# Reshaping a nanobody interface on a bacterial nucleotidyltransferase

The target, a bacterial nucleotidyltransferase: MTVSIDKARSFLKQKQQARQEQLSLLHARAVADASAIVRMIVQRYNPIRIYQWGSLLRPELFREYSDIDLAVEGVREPERFFRMFGDAERMTDFPLDLLDIEKIAPEFAEIIKMKSIVVYERENQPAHR

The starting binder, a nanobody (VHH): QVQLQESGGGLVQAGGSLRLSCAASGQTSSIGLMGWFRQAPGKEREFVALILRRSGFTYYADSVQGRFTISRDNAETTVYLQMNSLKPEDTAVYYCAAKAKGGSSEDDEADYWGQGTQVTVSS

Predicted structure:
Amino acid sequence: MTVSIDKARSFLKQKQQARQEQLSLLHARAVADASAIVRMIVQRYNPIRIYQWGSLLRPELFREYSDIDLAVEGVREPERFFRMFGDAERMTDFPLDLLDIEKIAPEFAEIIKMKSIVVYERENQPAHR
Amino acid sequence: QVQLQESGGGLVQAGGSLRLSCAASGQTSSIGLMGWFRQAPGKEREFVALILRRSGFTYYADSVQGRFTISRDNAETTVYLQMNSLKPEDTAVYYCAAKAKGGSSEDDEADYWGQGTQVTVSS
Repeated sequence: MTVSIDKARSFLKQKQQARQEQLSLLHARAVADASAIVRMIVQRYNPIRIYQWGSLLRPELFREYSDIDLAVEGVREPERFFRMFGDAERMTDFPLDLLDIEKIAPEFAEIIKMKSIVVYERENQPAHR
Repeated sequence: QVQLQESGGGLVQAGGSLRLSCAASGQTSSIGLMGWFRQAPGKEREFVALILRRSGFTYYADSVQGRFTISRDNAETTVYLQMNSLKPEDTAVYYCAAKAKGGSSEDDEADYWGQGTQVTVSS
């Protein structure tokens, strides 16, 4: 009886720990993918700024269906944006939400900026460069 | 593994309206964005509009901004292009396009293309 109860309790705890480890590894993979995508965008598209927001910033909320959420400033040509999106999609199996921060409604852009971190910002240039 | 089929093209007078549809089939859950391109005789194919699957945000070419609206029915995996205030310059073959995980990158603009639907705007 007591041994049986202890085994059941241990089994449930082990299952909970395994799930938490799975979610932690999942989040780490998404972080790695997002970093690689940011680096690629910087190298190939020369943006002004990149923002990261959403559940990627909240490890405790990140799940198999969670998005990588990025917003880019300074890649204005629609054809370049379309290409940039495709390049980024090939670098991750996670759902990707890649936005042009300059083309969305200003109210929404302000919300994203308030709830995001800046993961890349182009270096300020001297006034006479 | 994604197939795109356009419909809704035709002949319309200048100032008129037309609605294009693009139905996606196959592994549609892999689609990240869908859009429309067009090609007039003797010209290069040009971007018209796109919609992001997950966020639903839309982007337009300057030449159609304010006249065309792209939308999507998530339940049917269909994308629409509502074209208002049509001009003779809008005459072209309109192609549905998609970017998807596991798609080919041979074409710089899209992984999958429809066969096109003709839109003719008479003056």

The site lay across the target's helix around residues 78 to 90, the strand at 96 to 100 and the neighboring loops and helices. Residues are numbered sequentially along each chain, without an antibody numbering scheme. All structures and binding effects here were computed, so experiments might show something different.

Each design was made from the best design so far and compared with it. Substitutions always refer to the nanobody, whose CDR1, CDR2 and CDR3 loops extend from a shared framework.

## The three CDR loops

The first design carried K101T+G103F in CDR3, and its complex with the target was predicted to bind less tightly than the starting one. It traded a positive charge for a small polar group and a flexible glycine for an aromatic ring. Neither it nor the starting nanobody had a reliable pose, so contacts could not explain the decline.

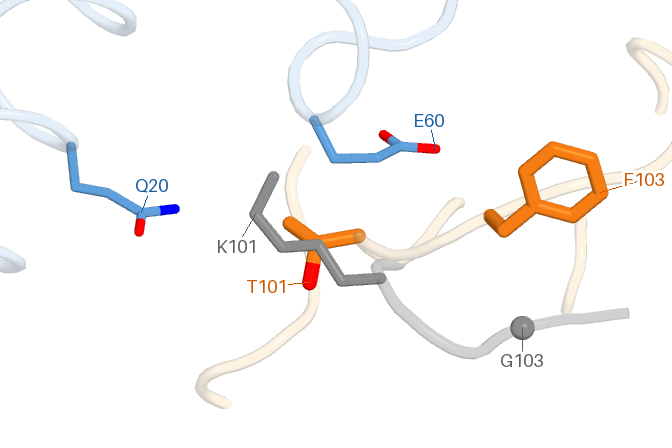
K101T+G103F near target Q20 and E60, with the old binder laid onto the new pose, old side chains in gray, new ones in orange and target residues in blue. These views use one predicted model apiece and draw its polar contacts as dashes; the discussion ignores those that don't recur across predictions.

From what the model said, Y59V in CDR2 likely diminished binding. Valine lacks both the broad ring and the hydroxyl of tyrosine, but with the pose still uncertain, no particular contact could be blamed.

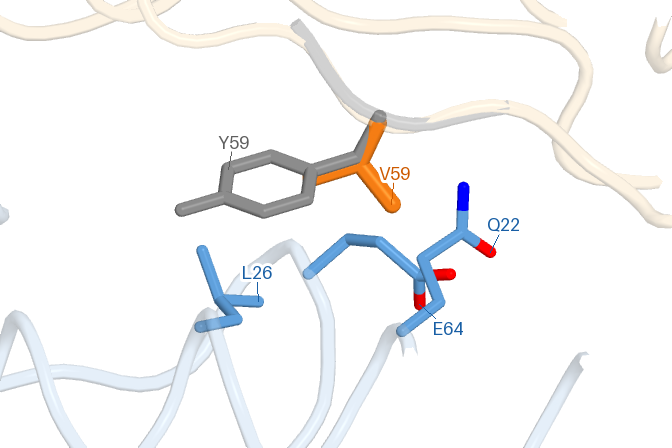
Y59V with target Q22, L26 and E64, the old binder laid onto the new pose.

For the G32Y+Y59L variant, predicted binding also deteriorated. It added a ring in CDR1 and removed one in CDR2. The placement on the target remained unresolved, and the two effects could not be separated.

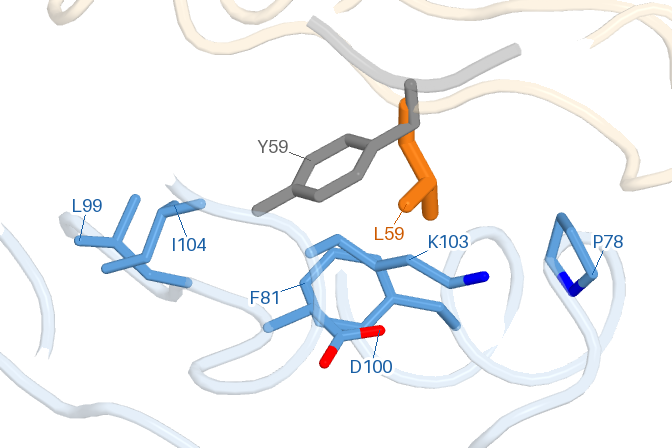
Y59L with target P78, F81, L99, D100, K103 and I104.

Relative to the starting nanobody, Y59G seemed in the model to disfavor complex formation, again without a dependable pose. Valine, leucine and glycine had now all appeared at position 59 in poorer designs, suggesting that tyrosine supplied something that smaller, nonaromatic residues could not.

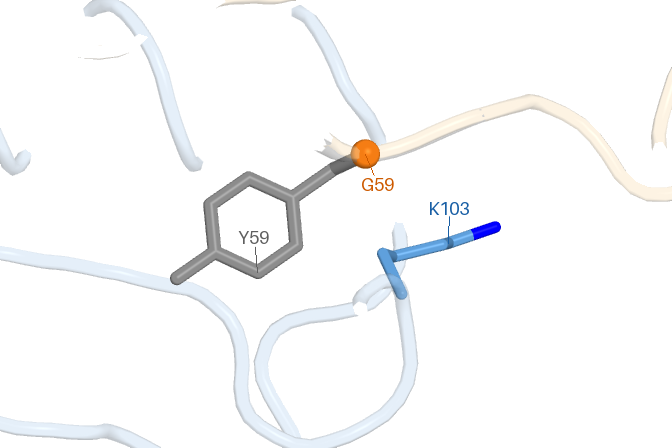
Y59G with target K103, the old binder laid onto the new pose.

The G103K variant was predicted to bind less tightly than the starting nanobody. Lysine added length and charge to CDR3 and restricted its backbone, but there were no trustworthy contacts to show which mattered. The starting sequence remained the best design so far.

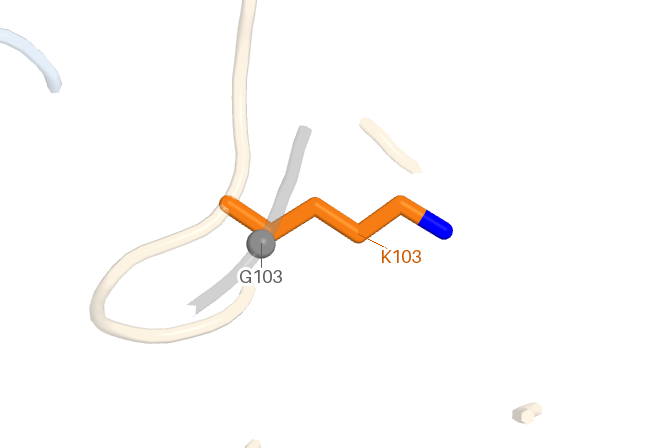
G103K, with no target residue close enough to be drawn.

## CDR2 and CDR3 across the strand and helix

According to the model, F57V+S105G likely enhanced binding, and both substitutions were carried forward. A credible pose now emerged, in which V57 of CDR2 rested against the target's hydrophobic L99 and I104, while G105 of CDR3 grazed target R90. Valine suited that nonpolar patch, and glycine may have let CDR3 bend more easily, but the gain belonged to the pair.

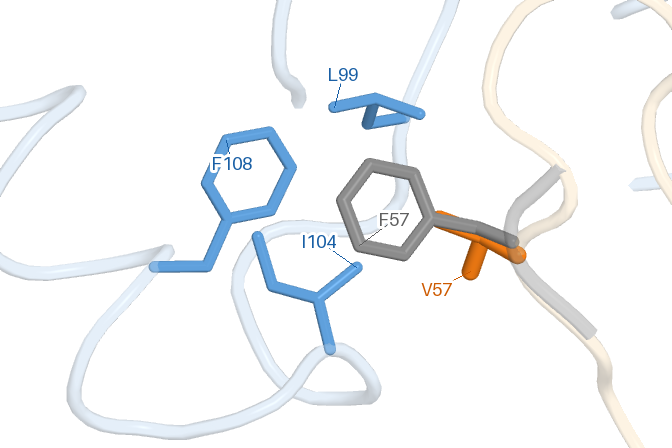
F57V with target L99, I104 and F108.

With K99N in CDR3, predicted binding improved, and this became the best design so far. The lysine had lain against target F82 and G86, with its positive charge close to that of target R90. Asparagine kept the packing, shed the charge and formed a hydrogen bond to the backbone of F82. Elsewhere, binder A97 settled against F82, and binder D108 gained a backbone hydrogen bond with target R83. Replacing a repulsion with a hydrogen bond probably explained the gain.

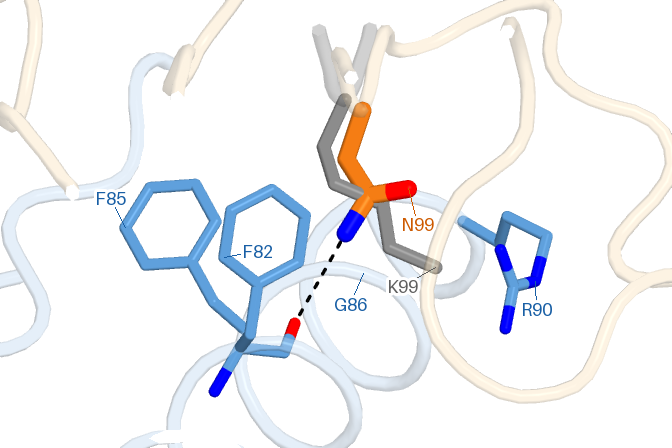
K99N with target F82, F85, G86 and R90.

Relative to that design, R54Y+D108E seemed to disfavor the modelled complex and was set aside. In CDR2, R54 had formed a salt bridge with target D67 and packed against target P95; tyrosine kept only the packing. In CDR3, E108 preserved the backbone hydrogen bond with target R83. The lost salt bridge was the more evident cost, although neither substitution was tested alone.

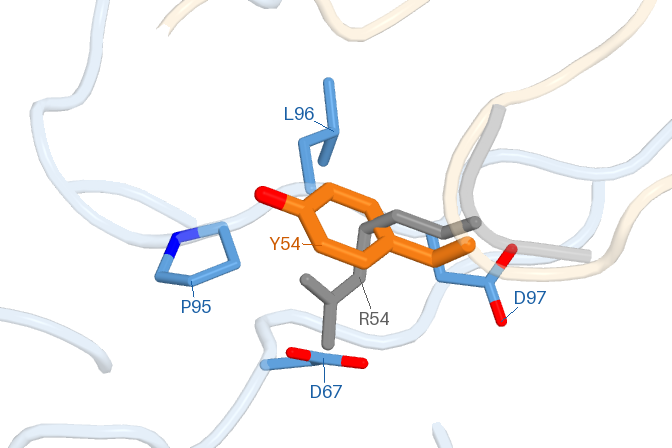
R54Y with target D67, P95, L96 and D97.

The E106Y variant was predicted to bind far less tightly than the best design so far, and it no longer had a reliable pose. The CDR3 glutamate had made no lasting contact with the target, so the contacts did not explain the drop. A bulky ring may have disturbed the loop's shape.

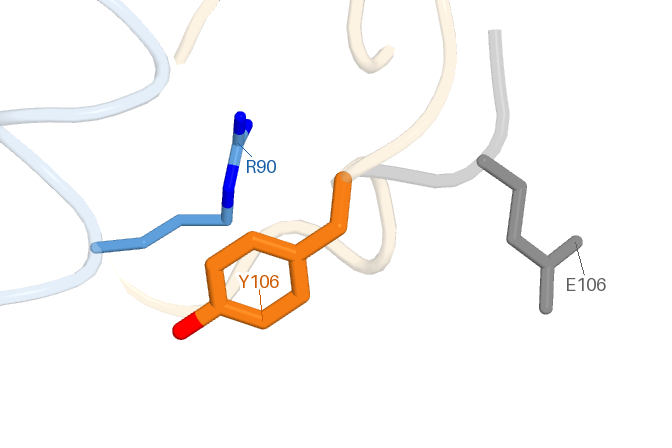
E106Y with target R90, the variant laid onto the earlier design's pose.

The model indicated that V57F+D108G likely enhanced binding, and the pair was kept. By this stage V57 only brushed target L99 and I104, whereas the restored phenylalanine packed against both and reached target F108. Binder G108 gave up the backbone hydrogen bond with target R83 and retained only a light contact. Fuller coverage of the hydrophobic patch was a plausible benefit, though glycine could also have helped. The result showed that valine was not required for a well-defined pose.

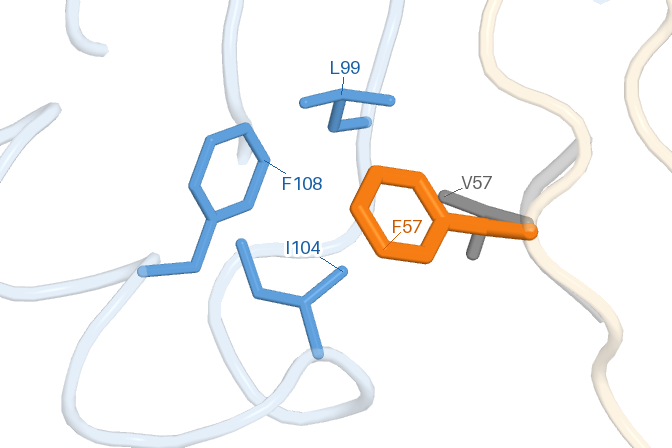
V57F with target L99, I104 and F108.

## CDR3 and the charged rim

For the G103T variant, predicted binding deteriorated sharply. Threonine, like glycine, made only glancing contact with target R90. Binder S55 gained a hydrogen bond to target D97 and binder Y59 packed against target I104, but framework residue F47 lost its packing on target F82. Since phenylalanine and lysine had also appeared here in poorer designs, CDR3 may have needed the small size or backbone freedom of glycine.

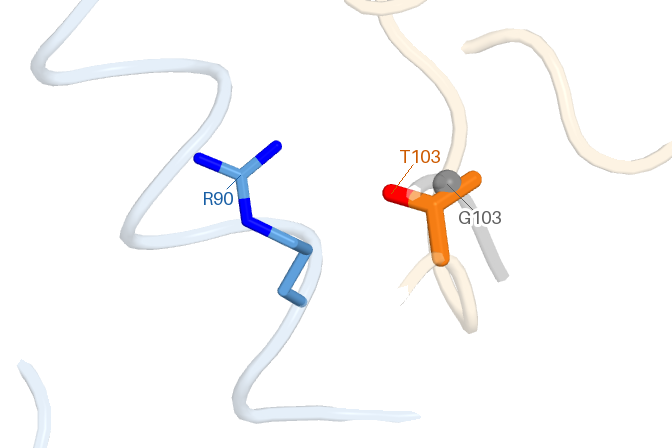
G103T with target R90.

Compared with the best design so far, E109Q seemed to strongly disfavor the computed complex. The glutamate had lightly touched target E79, F82 and R83, while glutamine grazed only R83, and binder F47 again came away from F82. Because the two side chains are similar in shape, the negative charge near R83 probably mattered, though such faint contacts did not fully account for the loss.

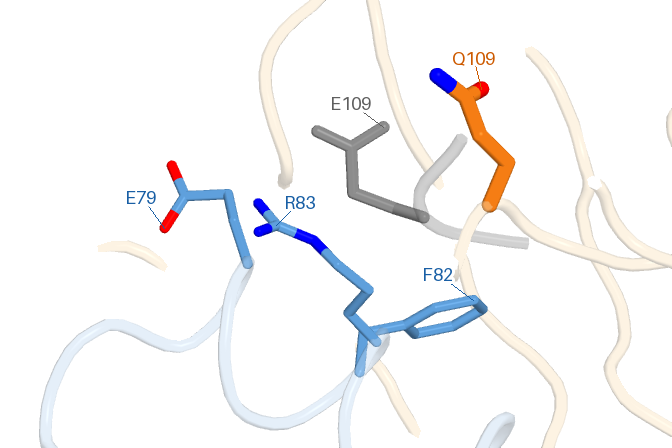
E109Q with target E79, F82 and R83.

The K101R variant was expected to bind much less tightly than the best design so far. The lysine had packed against target E89 and D93, formed a salt bridge with E89 and donated hydrogen bonds to the backbone of target T92 and F94. Arginine kept only the packing on D93. Binder E106 gained a backbone hydrogen bond with target R90, and binder D107 gained a salt bridge with target R44 but sat near the like-charged target D87. Binder F47 also lost its packing on F82.

Charge alone was evidently not enough. Lysine's compact ammonium group seemed to fit among these oxygen atoms in a way that arginine's broad, flat end could not, and the short threonine tried earlier would probably not have reached them.

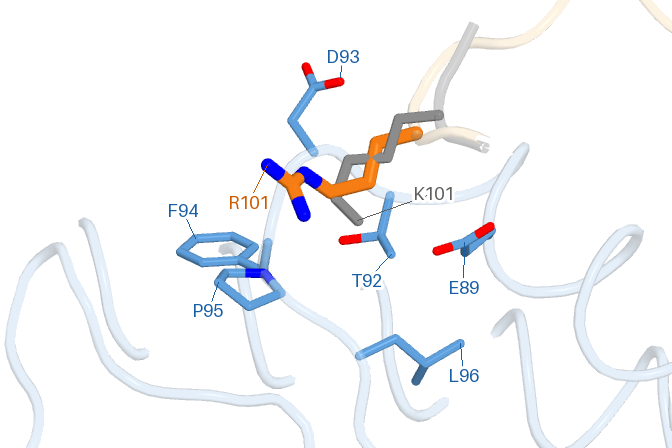
K101R with target E89, T92, D93, F94, P95 and L96.

## The helical face and its edges

By the model's account, N99H likely enhanced binding, and it was carried forward. Histidine preserved asparagine's hydrogen bond to the backbone of target F82 and its packing on F82 and G86, while extending onto target F85. Binder G105 and G108 gained backbone hydrogen bonds with target R90 and D87, respectively, although binder A97 lost its packing on F82. Usually uncharged, histidine probably added a ring against this aromatic surface without bringing back lysine's repulsion.

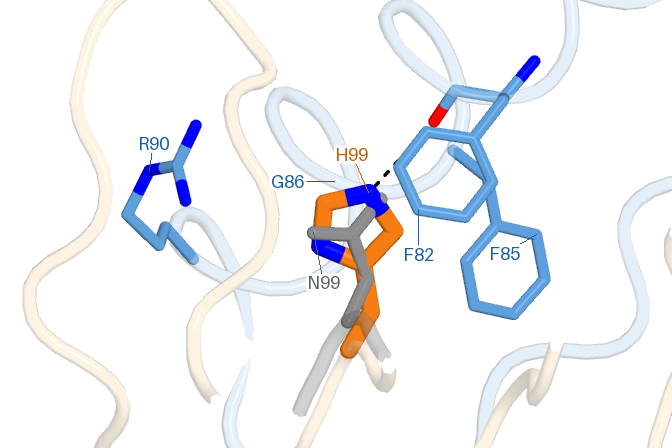
N99H with target F82, F85, G86 and R90.

For the E106Q variant, predicted binding stayed about the same, so the glutamate was retained. Both residues only skimmed target R90. The charge here appeared dispensable, which suggested that the earlier trouble with tyrosine came from its bulk or shape, albeit in a different sequence background.

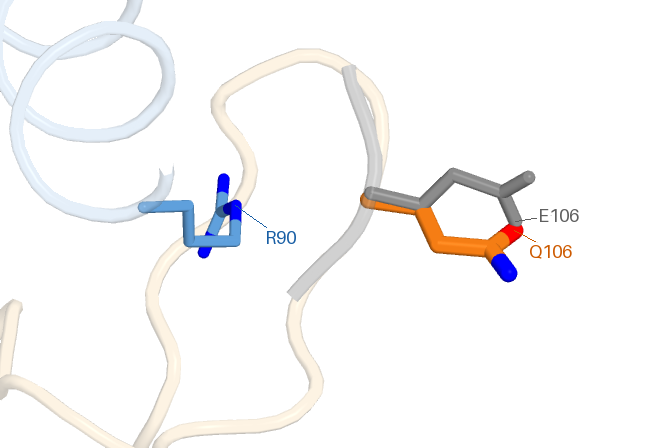
E106Q with target R90.

Relative to the best design so far, S30R+D107F seemed to disfavor complex formation in the model and was not kept. In CDR1, S30 had just touched target E89, and arginine instead formed a salt bridge with target D93. In CDR3, F107 exchanged the aspartate's salt bridge with target R44 for packing against R44 and target D87.

Binder F37 gained packing on target E79, and binder E106 and E109 gained backbone hydrogen bonds with target R90. However, binder F57 lost target F108 and binder H99 lost target F85. The new contacts apparently did not make up for the lost ones, though neither substitution could be singled out.

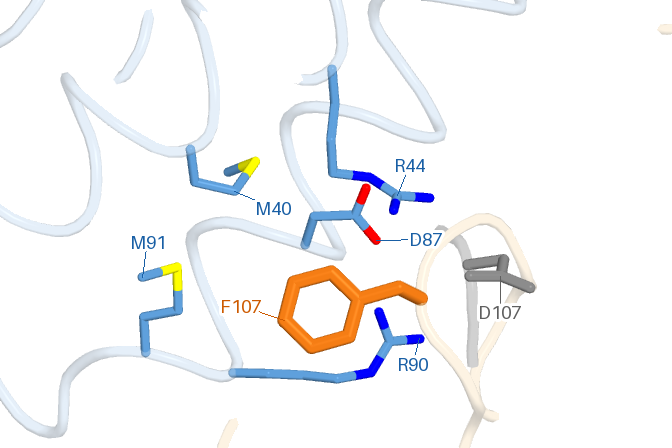
D107F with target M40, R44, D87, R90 and M91.

## The whole interface

The best design overall was the one produced by N99H. It differed from the start by K99H+S105G+D108G, all in CDR3, since position 57 had returned to phenylalanine. It had a confidently modelled interface and was predicted to bind far better than the starting nanobody.

Its sequence: QVQLQESGGGLVQAGGSLRLSCAASGQTSSIGLMGWFRQAPGKEREFVALILRRSGFTYYADSVQGRFTISRDNAETTVYLQMNSLKPEDTAVYYCAAHAKGGSGEDGEADYWGQGTQVTVSS

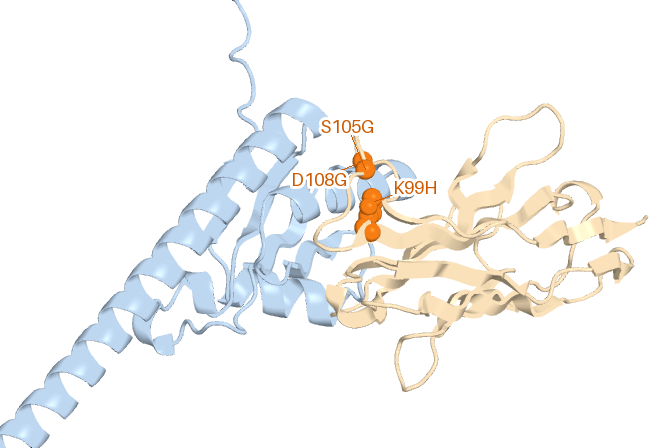
The final complex, with the target in pale blue, the binder in pale orange and side chains that differ from the start as orange spheres.

The predictions favored a hydrophobic core around target F81, F82 and F85. Binder L33, F37, F47, L50 and A110 gathered on F82, while L52 covered F81 and F85. Binder position 99 did best with histidine, a ring able to both pack and hydrogen-bond to the helix backbone. In CDR2, aromatic residues suited the adjoining surface: F57 lay on target L99, I104 and F108, and Y59 packed on target F81, D100 and K103 while bonding to the D100 backbone.

Around that core, the predictions favored well-placed complementary charges. Binder R54 paired with target D67, and binder K101, specifically as lysine, paired with target E89. The binder's acidic D107, E109 and D111 met target R44, R83 and R90, respectively. Glycine suited binder position 103 and featured in the improved designs at 105 and 108, where the backbone made the hydrogen bonds.

The predictions argued against a positive charge at binder position 99, smaller nonaromatic residues at 59, a side chain at 103 or an aromatic ring at 106. They also discouraged the seemingly conservative K101R and E109Q, and gaining contacts at the rim at the expense of packing on the target's phenylalanines.